# Exploring a minibinder interface with porphobilinogen deaminase

An arginine on a loop of Comamonadaceae porphobilinogen deaminase marks this binding site, where it meets aspartates from a helix of a 90-residue minibinder. Every structure and outcome here is a computed prediction, not a laboratory measurement.

Target sequence: MQHSSCIFLFSVPTAPQRIDTYAPEISTTLMVKKVIIATRESRLALWQAEHVKALLEARMGWQVELLGMTTMGDQIQDRSLSKVGGKGLFVKELEVAIEEGRADMAVHSLKDVPMDLPDGFALACVLERGDPHDAFVSNNFDSLAALPLGAVVGTSSLRRLVLLKAIRPDLLVKPLRGNLDTRLRKLDEGQYDAIVLAAAGLQRLGMQARIKSIFSSQDMLPAAGQGALGIEVAASRSDLIQDLATLADMPTWLAVTAERTVSRAMGGSCSMPLAAFTTGNAAEGLLLRAAWGDPASDQLASTPLKPMVYASDTASVSNFAQAEALGDKVASALRAGGAVWTNNAGLVQGQ

Starting binder: SEEEEEEEEKEEVIEELEEFFKEKVKEYVGDLAMDAFFGLSYIRQYKNGYVSINNPEFWALLREIAQDLAEEGEKHGYDMSELYELLSLI

The predicted pose of the binder on its target:
């Protein structure tokens, strides 16, 4: 007896018998989709990949495997090696795995990925957003306001640098690199009085007890897409793009599209001194706020400087084009207020 | 006075470091450009009166970022001899 369908993974152990009476409509055999998620092996990256794996299994019935990829950044806690690799090296390794057919998708925190993906890739899904806010983490102090004059605060984010200086210009902001565990260890070893981390990362790993306070968005406007996860696939995988769209949280996706459009319009780098954050809802009006600061500005002057530039606007947003229009409008207002980014800080050395 | 001379020497090194970082922010990419930005940020905090020239943490941070930049710049093939010379003065 012969299988007439293209499905052959049911094959039988040895013995068989085949019966025509049987190739049943029941065995109309939708293949169980099998997918591989390429992921870094840091605790937070694995949490994110496992989270998506569980969603795909529960909501779609897919068989999902993780392909763990060791990178220099995941194994190395040395600041100098993270400077060589940067965020772009990690994303590139995952994309190579997809191009080579070793994996079907990658999961990203959207704040770490530029809006324009390389040719051949697509953002297939944006999931329901986690906490978009920043967390103040310190062993000895309860809040930013409690820090002594001249305290050392750790971050490598130019966004956090300019926003911290706007509130507490006396603080010495020292670069802090590495994965989440490395950053916490450096704090615990006494290298910093406090550090700033995304609240979602700590909450996802069950480390909310490390959070001494959460910044209001008034004081620390979030990065574009902060707290949201996205799924990247090869653009040729129209099957995945179609299927994964059913998993998407459209309110989140529209909101982060408006935010990330500001980033794209201002130069497209995830490392710019730029914040963009939406509140409200798409039907009644999204409020998009953005902030930009020059990290090298000289406030004492022979030359007038604008240490921070803010812009905001509101629009009804029901599709991606309207989200992008809102983002472009806010970016234009930032530029009209003096925001300019002409430096190379976000580009990867030695491509 | 000796105290005035020491402060003038420190201020001269700061001016040279500032000019170095300003040029390199425009020239470098990635983490090299970021380290130059952090160096500028420390110098600008001093110039704006938020940090004393005699604050040992200010100098420790400035040395650390300059040393990191010099080592990483050499790995990328940049001539870092000017920065090493400035480091020897602090």
């Amino acid at each position: 007896m012969q299988h007439s369908s293209c499905i052959f993974l049911f094959s039988v152990p040895t013995a068989p018998q085949r019966i025509d009476t049987y190739a049943p409509e029941i065995s109309t055999t939708l293949m169980v989709k099998k997918v591989i998620i390429a992921t870094r092996e840091s605790r937070l990256a694995l949490w994110q990949a496992e989270h998506v794996k569980a969603l795909l299994e529960a909501r779609m019935g897919w068989q999902v495997e993780l392909l763990g990829m060791t990178t220099m950044g995941d194994q190395i806690q040395d600041r100098s090696l993270s400077k060589v690799g940067g965020k772009g090296l990690f994303v590139k390794e995952l994309e190579v795995a997809i191009e080579e057919g070793r994996a079907d998708m990658a999961v990203h925190s959207l704040k770490d990925v530029p809006m324009d993906l390389p040719d051949g890739f697509a953002l297939a899904c944006v999931l329901e957003r986690g906490d978009p806010h920043d967390a103040f983490v310190s062993n000895n102090f309860d809040s930013l306001a409690a820090l002594p004059l001249g305290a050392v605060v750790g971050t490598s984010s130019l966004r956090r640098l300019v926003l911290l200086k706007a509130i507490r210009p006396d603080l010495l902001v020292k670069p802090l690199r590495g994965n989440l565990d490395t950053r916490l260890r450096k704090l615990d070893e006494g290298q910093y009085d406090a550090i700033v981390l995304a609240a979602a990362g700590l909450q996802r790993l069950g480390m909310q007890a490390r959070i001494k306070s959460i910044f209001s968005s008034q004081d620390m406007l979030p990065a574009a897409g902060q707290g949201a996860l996205g799924i990247e696939v090869a653009a040729s995988r129209s099957d995945l793009i179609q299927d994964l769209a059913t998993l998407a949280d459209m309110p989140t996706w529209l909101a982060v599209t408006a935010e990330r459009t500001v980033s794209r319009a201002m130069g497209g780098s995830c490392s710019m001194p730029l914040a963009a954050f939406t509140t409200g809802n798409a039907a009644e009006g999204l409020l998009l706020r953005a902030a930009w600061g020059d990290p090298a500005s000289d406030q004492l002057a022979s030359t007038p400087l604008k240490p921070m530039v803010y812009a905001s606007d509101t629009a009804s947003v029901s599709n991606f084009a309207q989200a992008e229009a809102l983002g472009d409008k806010v970016a234009s207002a930032l530029r009209a207020g003096g925001a300019v980014w002409t430096n190379n800080a976000g580009l990867v050395q030695g491509q | 006075s000796e105290e005035e001379e020491e402060e003038e020497e420190k201020e001269e090194v700061i001016e040279e470091l500032e000019e170095f970082f300003k040029e390199k922010v425009k020239e470098y990419v990635g983490d090299l450009a970021m380290d130059a930005f952090f160096g500028l940020s420390y110098i600008r905090q001093y110039k704006n009166g938020y940090v004393s020239i005699n604050n040992p943490e200010f100098w420790a941070l400035l040395r650390e970022i300059a040393q990191d930049l010099a080592e990483e710049g050499e790995k990328h093939g940049y001539d870092m001899s000017e920065l090493y010379e400035l480091l020897s003065l602090i």

Each design edits the template, meaning the best binder so far.

## Design 1

Problem: Up, down, or flat: predicted binding after F37L and F38S?

Solution: Far down, so the template stays. Binder Phe37 rests against target Pro295, Ala296, Trp341, Asn343 and Ala345, and Phe38 against target Ser156, Val173 and Pro175. With both rings gone, the binder cannot be placed reliably. Lost hydrophobic packing is a likely cause, though neither edit is tested alone.

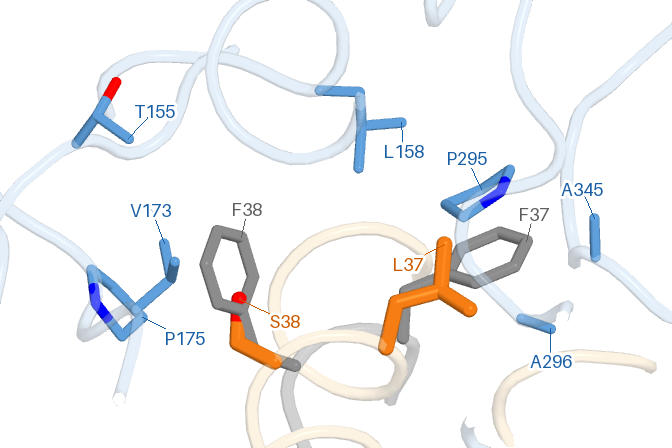
F37L and F38S, with old side chains in gray, new ones in orange, and target residues including Leu158, Pro175 and Pro295 in blue. In every panel, a dashed line is a polar contact in that particular model; only those that persist from model to model count as bonds in the text.

## Design 2

Problem: Tighter or looser predicted binding after E57Q?

Solution: Tighter, and E57Q enters the template. In the binder's third helix, glutamate and glutamine both lie against target Val152 and Leu172, so the contacts do not explain the gain. A neutral amide may suit this nonpolar patch better than a negative charge.

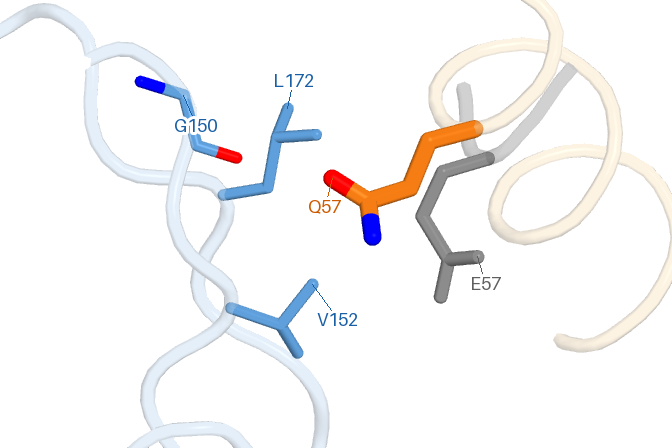
E57Q with target Gly150, Val152 and Leu172.

## Design 3

Problem: What happens to modelled binding if we go with V25I and Y42E?

Solution: It gets much weaker, and both edits are dropped. Val25, in the binder's first helix, only grazes target Asn343 and Asn344. Tyr42, in its second, leans on target Val173 and hydrogen-bonds to that residue's backbone. The edited binder finds no convincing placement. Trading a ring for a shorter, charged group seems the bigger disruption, but V25I may contribute.

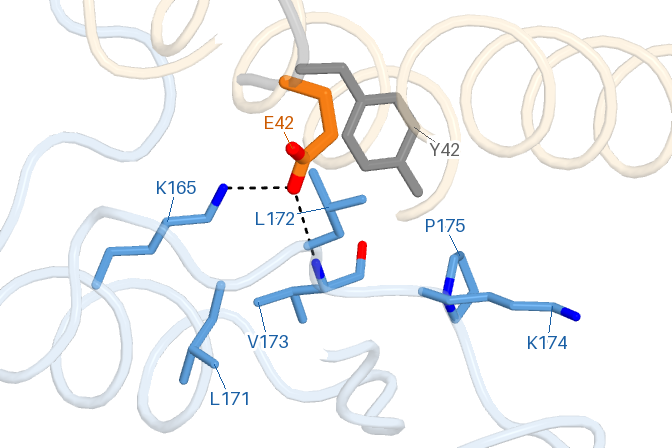
Y42E with target Lys165, Leu172 and Val173.

## Design 4

Problem: How does Y50N affect this binder compared with the template?

Solution: It is predicted to underperform the template, which stands. Tyr50, on a binder loop, covers target Pro169, whereas asparagine makes no lasting contact. Elsewhere, binder Lys26 loses its backbone hydrogen bond to target Asn344, and binder Gln57 leaves target Leu172. A small polar side chain probably cannot replace the fit of an aromatic ring against proline.

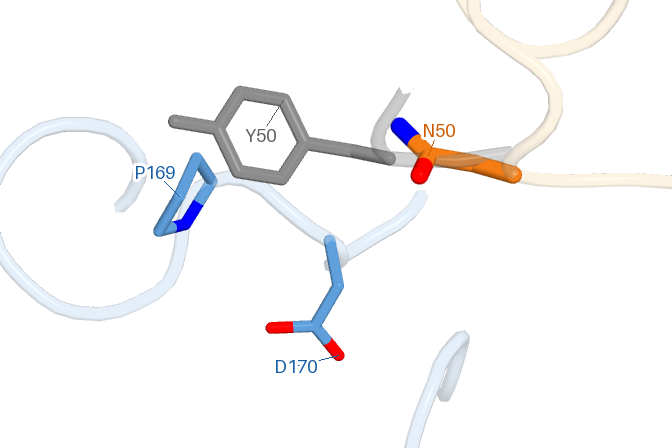
Y50N with target Pro169 and Asp170.

## Design 5

Problem: Would you expect K22E and K26Y to loosen this binder's hold on the target?

Solution: Yes, the predicted hold loosens greatly, so neither is kept. Both sit in the binder's first helix, where position 22 has no stable contact before or after. Position 26 exchanges a backbone hydrogen bond to target Asn344 for packing against target Val348. That exchange or the more negative charge may be responsible, but the contacts hardly explain so large a fall.

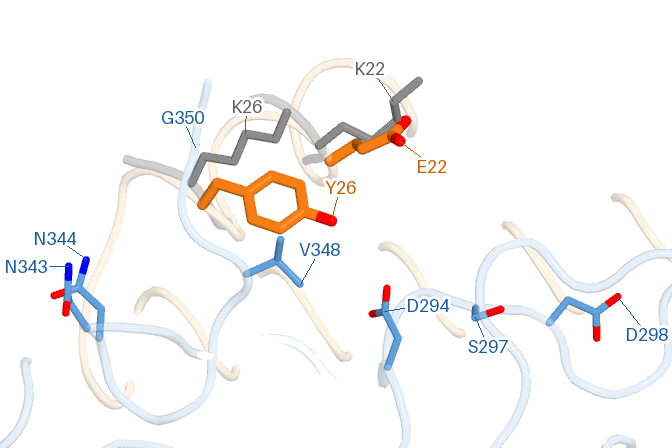
K22E and K26Y with target Asp298, Asn344 and Val348.

## Design 6

Problem: What is the impact of M34A and R44M on computed binding strength?

Solution: It decreases, leaving the template unchanged. In the template's second helix, Met34 brushes target Ser156 and Arg177, while Arg44 has no consistent partner. The new Ala34 meets target Leu158 and Met44 meets target Ala301, but binder Asp31 loses its salt bridge to target Arg177. Binder Asp68 pairs with that arginine instead, perhaps an inadequate substitute.

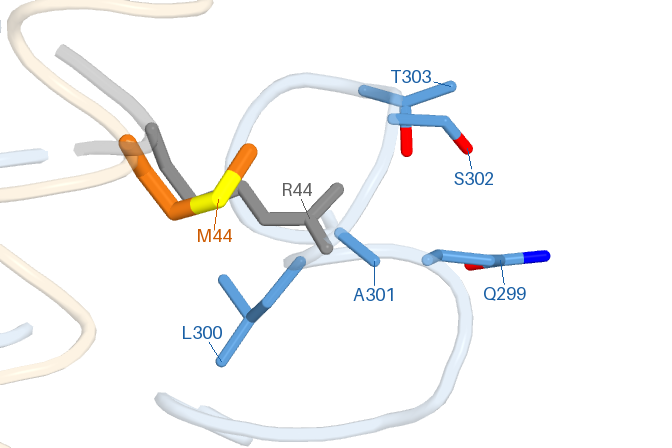
R44M with target Gln299, Leu300 and Ala301.

## Design 7

Problem: Up, down, or flat: predicted binding after L40E?

Solution: Sharply down, and the edit is discarded. Leu40, in the binder's second helix, touches target Ala296 in the starting design but has no firm contact in this template. With glutamate, no dependable bound arrangement emerges. Direct contacts do not account for this; a charge at the interface's edge might be costly to bury or might unsettle the binder's fold.

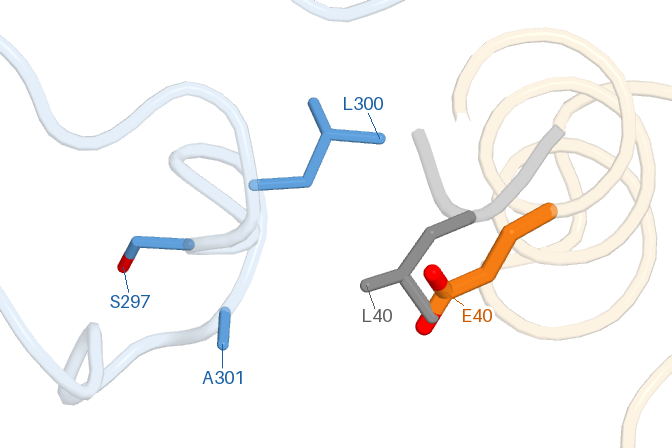
L40E with target Ser297, Leu300 and Ala301.

## Design 8

Problem: Tighter or looser modelled binding after Y50L and H76R?

Solution: Looser, so the template remains. Binder Leu50 only skims target Pro169, where tyrosine sits snugly. In the third helix, binder position 76 goes from grazing target Val84 to resting on target Ser82 and Lys83, and the whole binder shifts. Poorer cover of the proline would fit design 4 as well, although H76R could share the blame.

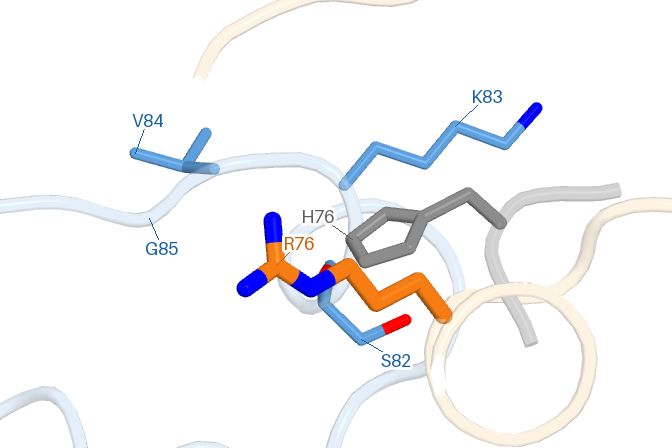
H76R with target Ser82, Lys83 and Val84.

## Design 9

Problem: What happens to predicted binding if we go with K22I?

Solution: Nothing really; it is roughly unchanged, and the template keeps Lys22. Neither side chain engages the target persistently, so the added hydrophobic surface presumably has nothing to settle against.

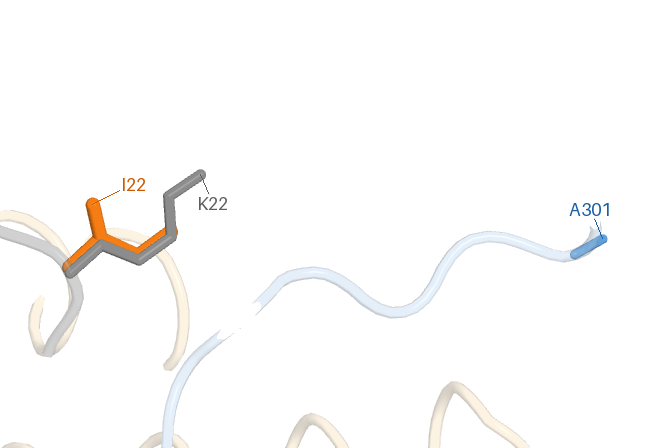
K22I with target Ala301.

## Design 10

Problem: How does a binder with M34I and E64D compare with the template?

Solution: It is predicted to outperform it by a wide margin and becomes the new template. Binder Ile34 nestles against target Leu158, whereas methionine only brushes target Ser156 and Arg177. Binder Phe38 now reaches that leucine too. In the third helix, binder Glu64's salt bridge to target Lys174 fades to a glancing contact with the shorter aspartate. A closer hydrophobic cluster is a plausible explanation, but the edits are not tested separately.

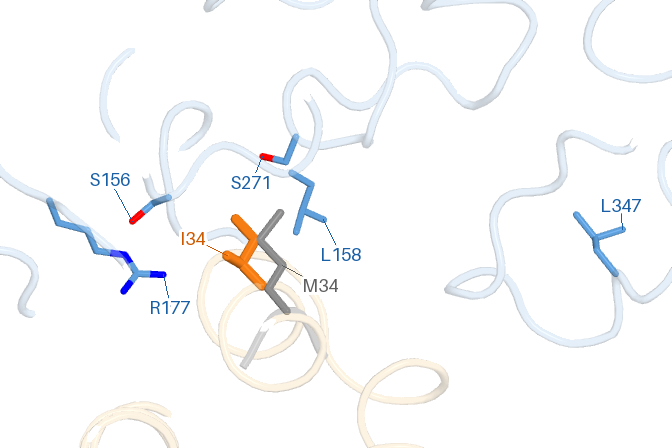
M34I with target Ser156, Leu158 and Arg177.

## Design 11

Problem: Would you expect F37L and L61V to loosen this binder's hold on the target?

Solution: No, the predicted hold tightens, and both edits join the template. Binder Leu37 keeps target Leu158, Pro295 and Trp341 while giving up Ala296. Val61, in the binder's third helix, keeps target Leu172 and Lys174 and adds Val152. Binder Asp31 gains a hydrogen bond to the backbone of target Gly86, though binder Tyr42 lets go of target Val173.

Smaller hydrophobic side chains may let the helices settle closer. The result also points toward F38S as the trouble in design 1, although the surrounding sequence differs.

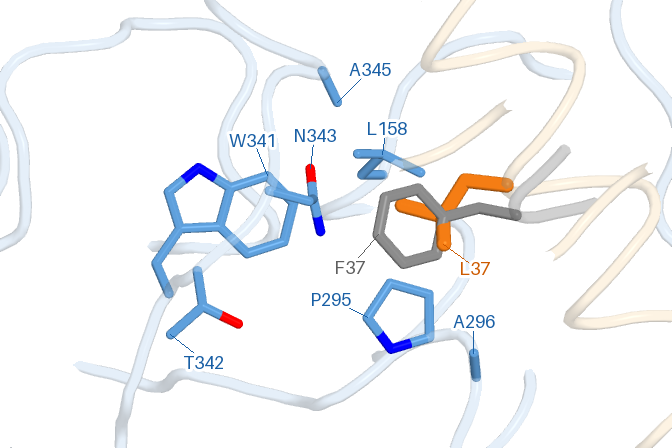
F37L with target Leu158, Pro295 and Trp341.

## Design 12

Problem: What is the impact of K22R and Q57R on computed binding strength?

Solution: It is essentially unaffected, and neither edit is carried forward. Binder position 22 still lacks a regular partner. Binder Arg57 retains glutamine's contact with target Val152 and adds a salt bridge to target Asp193. That pairing may only just repay the cost of drawing both charges away from water.

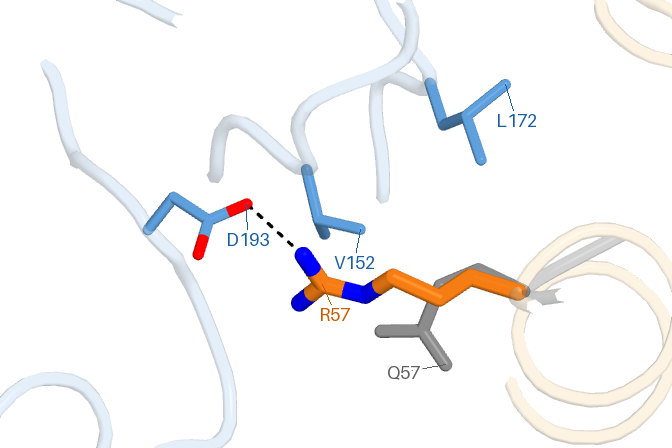
Q57R with target Val152, Leu172 and Asp193.

## Design 13

Problem: Up, down, or flat: predicted binding after R44V and E72N?

Solution: Down, so the template holds. In this template, Arg44 lies along target Ala296 and Asp298 and hydrogen-bonds to the alanine's backbone. Valine, whose side chain cannot make that bond, touches target Leu305 instead. Binder position 72, in the third helix, has no lasting contact either way. Losing the arginine is therefore the likelier cause, consistent with design 6, though neither design isolates it.

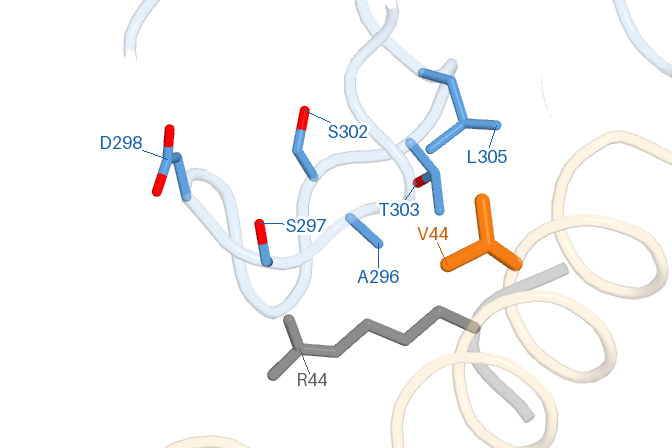
R44V with target Ala296, Asp298 and Leu305.

## Design 14

Problem: Tighter or looser modelled binding after K22R?

Solution: Neither, really, and the template keeps its lysine. That lysine has no stable contact, and arginine merely grazes target Asp298 and Ala301. Binder Tyr28 and Gly30 gain backbone hydrogen bonds to target Asn344 without evident benefit. Since K22R alone is neutral, Q57R probably contributes little in design 12.

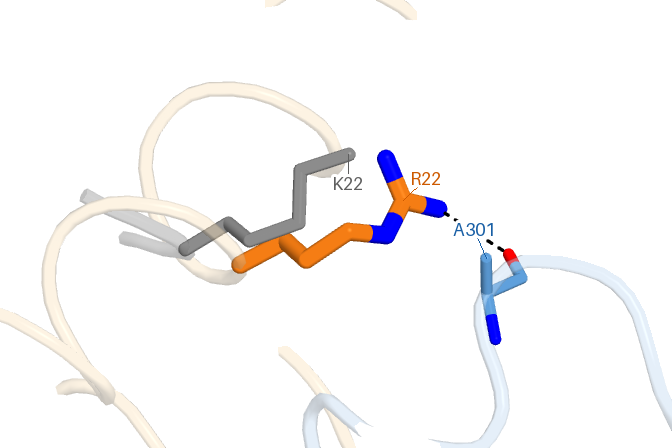
K22R with target Ala301.

## What the target wants

The best binder is design 11, which carries M34I, F37L, E57Q, L61V and E64D. It is predicted to bind far better than the start, with a confidently modelled interface.

Final sequence: SEEEEEEEEKEEVIEELEEFFKEKVKEYVGDLAIDALFGLSYIRQYKNGYVSINNPQFWAVLRDIAQDLAEEGEKHGYDMSELYELLSLI

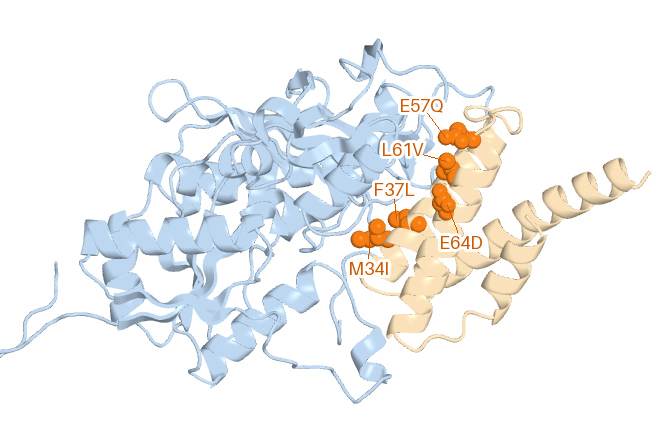
The final complex, with the target in pale blue, the binder in pale orange, and side chains that differ from the start as orange spheres.

The predictions favor a hydrophobic face on the binder's second helix. Ile34, Leu37 and Phe38 gather around target Leu158, with branched aliphatic side chains serving at the first two positions and the ring extending to target Leu161, Val173 and Pro175. Polar contacts frame this face. Binder Asp31 and Asp35, neither of which is edited, form salt bridges with target Arg177, while the long Arg44 of the binder hydrogen-bonds to the backbone of target Ala296.

On the binder's third helix, the predictions favor neutral Gln57 and compact Val61 against target Val152. Binder Asp64 reaches target Lys174 through a salt bridge in the final model, though its own benefit is untested. Tyrosines remain the favored choice at binder positions 42 and 50, against target Leu172 and Pro169 respectively. Binder position 22 accepts lysine, arginine or isoleucine about equally.

The changes to avoid are glutamate at binder position 40 and loss of the ring at 50. Less certainly, because they come from paired edits, the predictions also disfavor serine at 38, glutamate at 42, a nonpolar side chain at 44, and K22E combined with K26Y.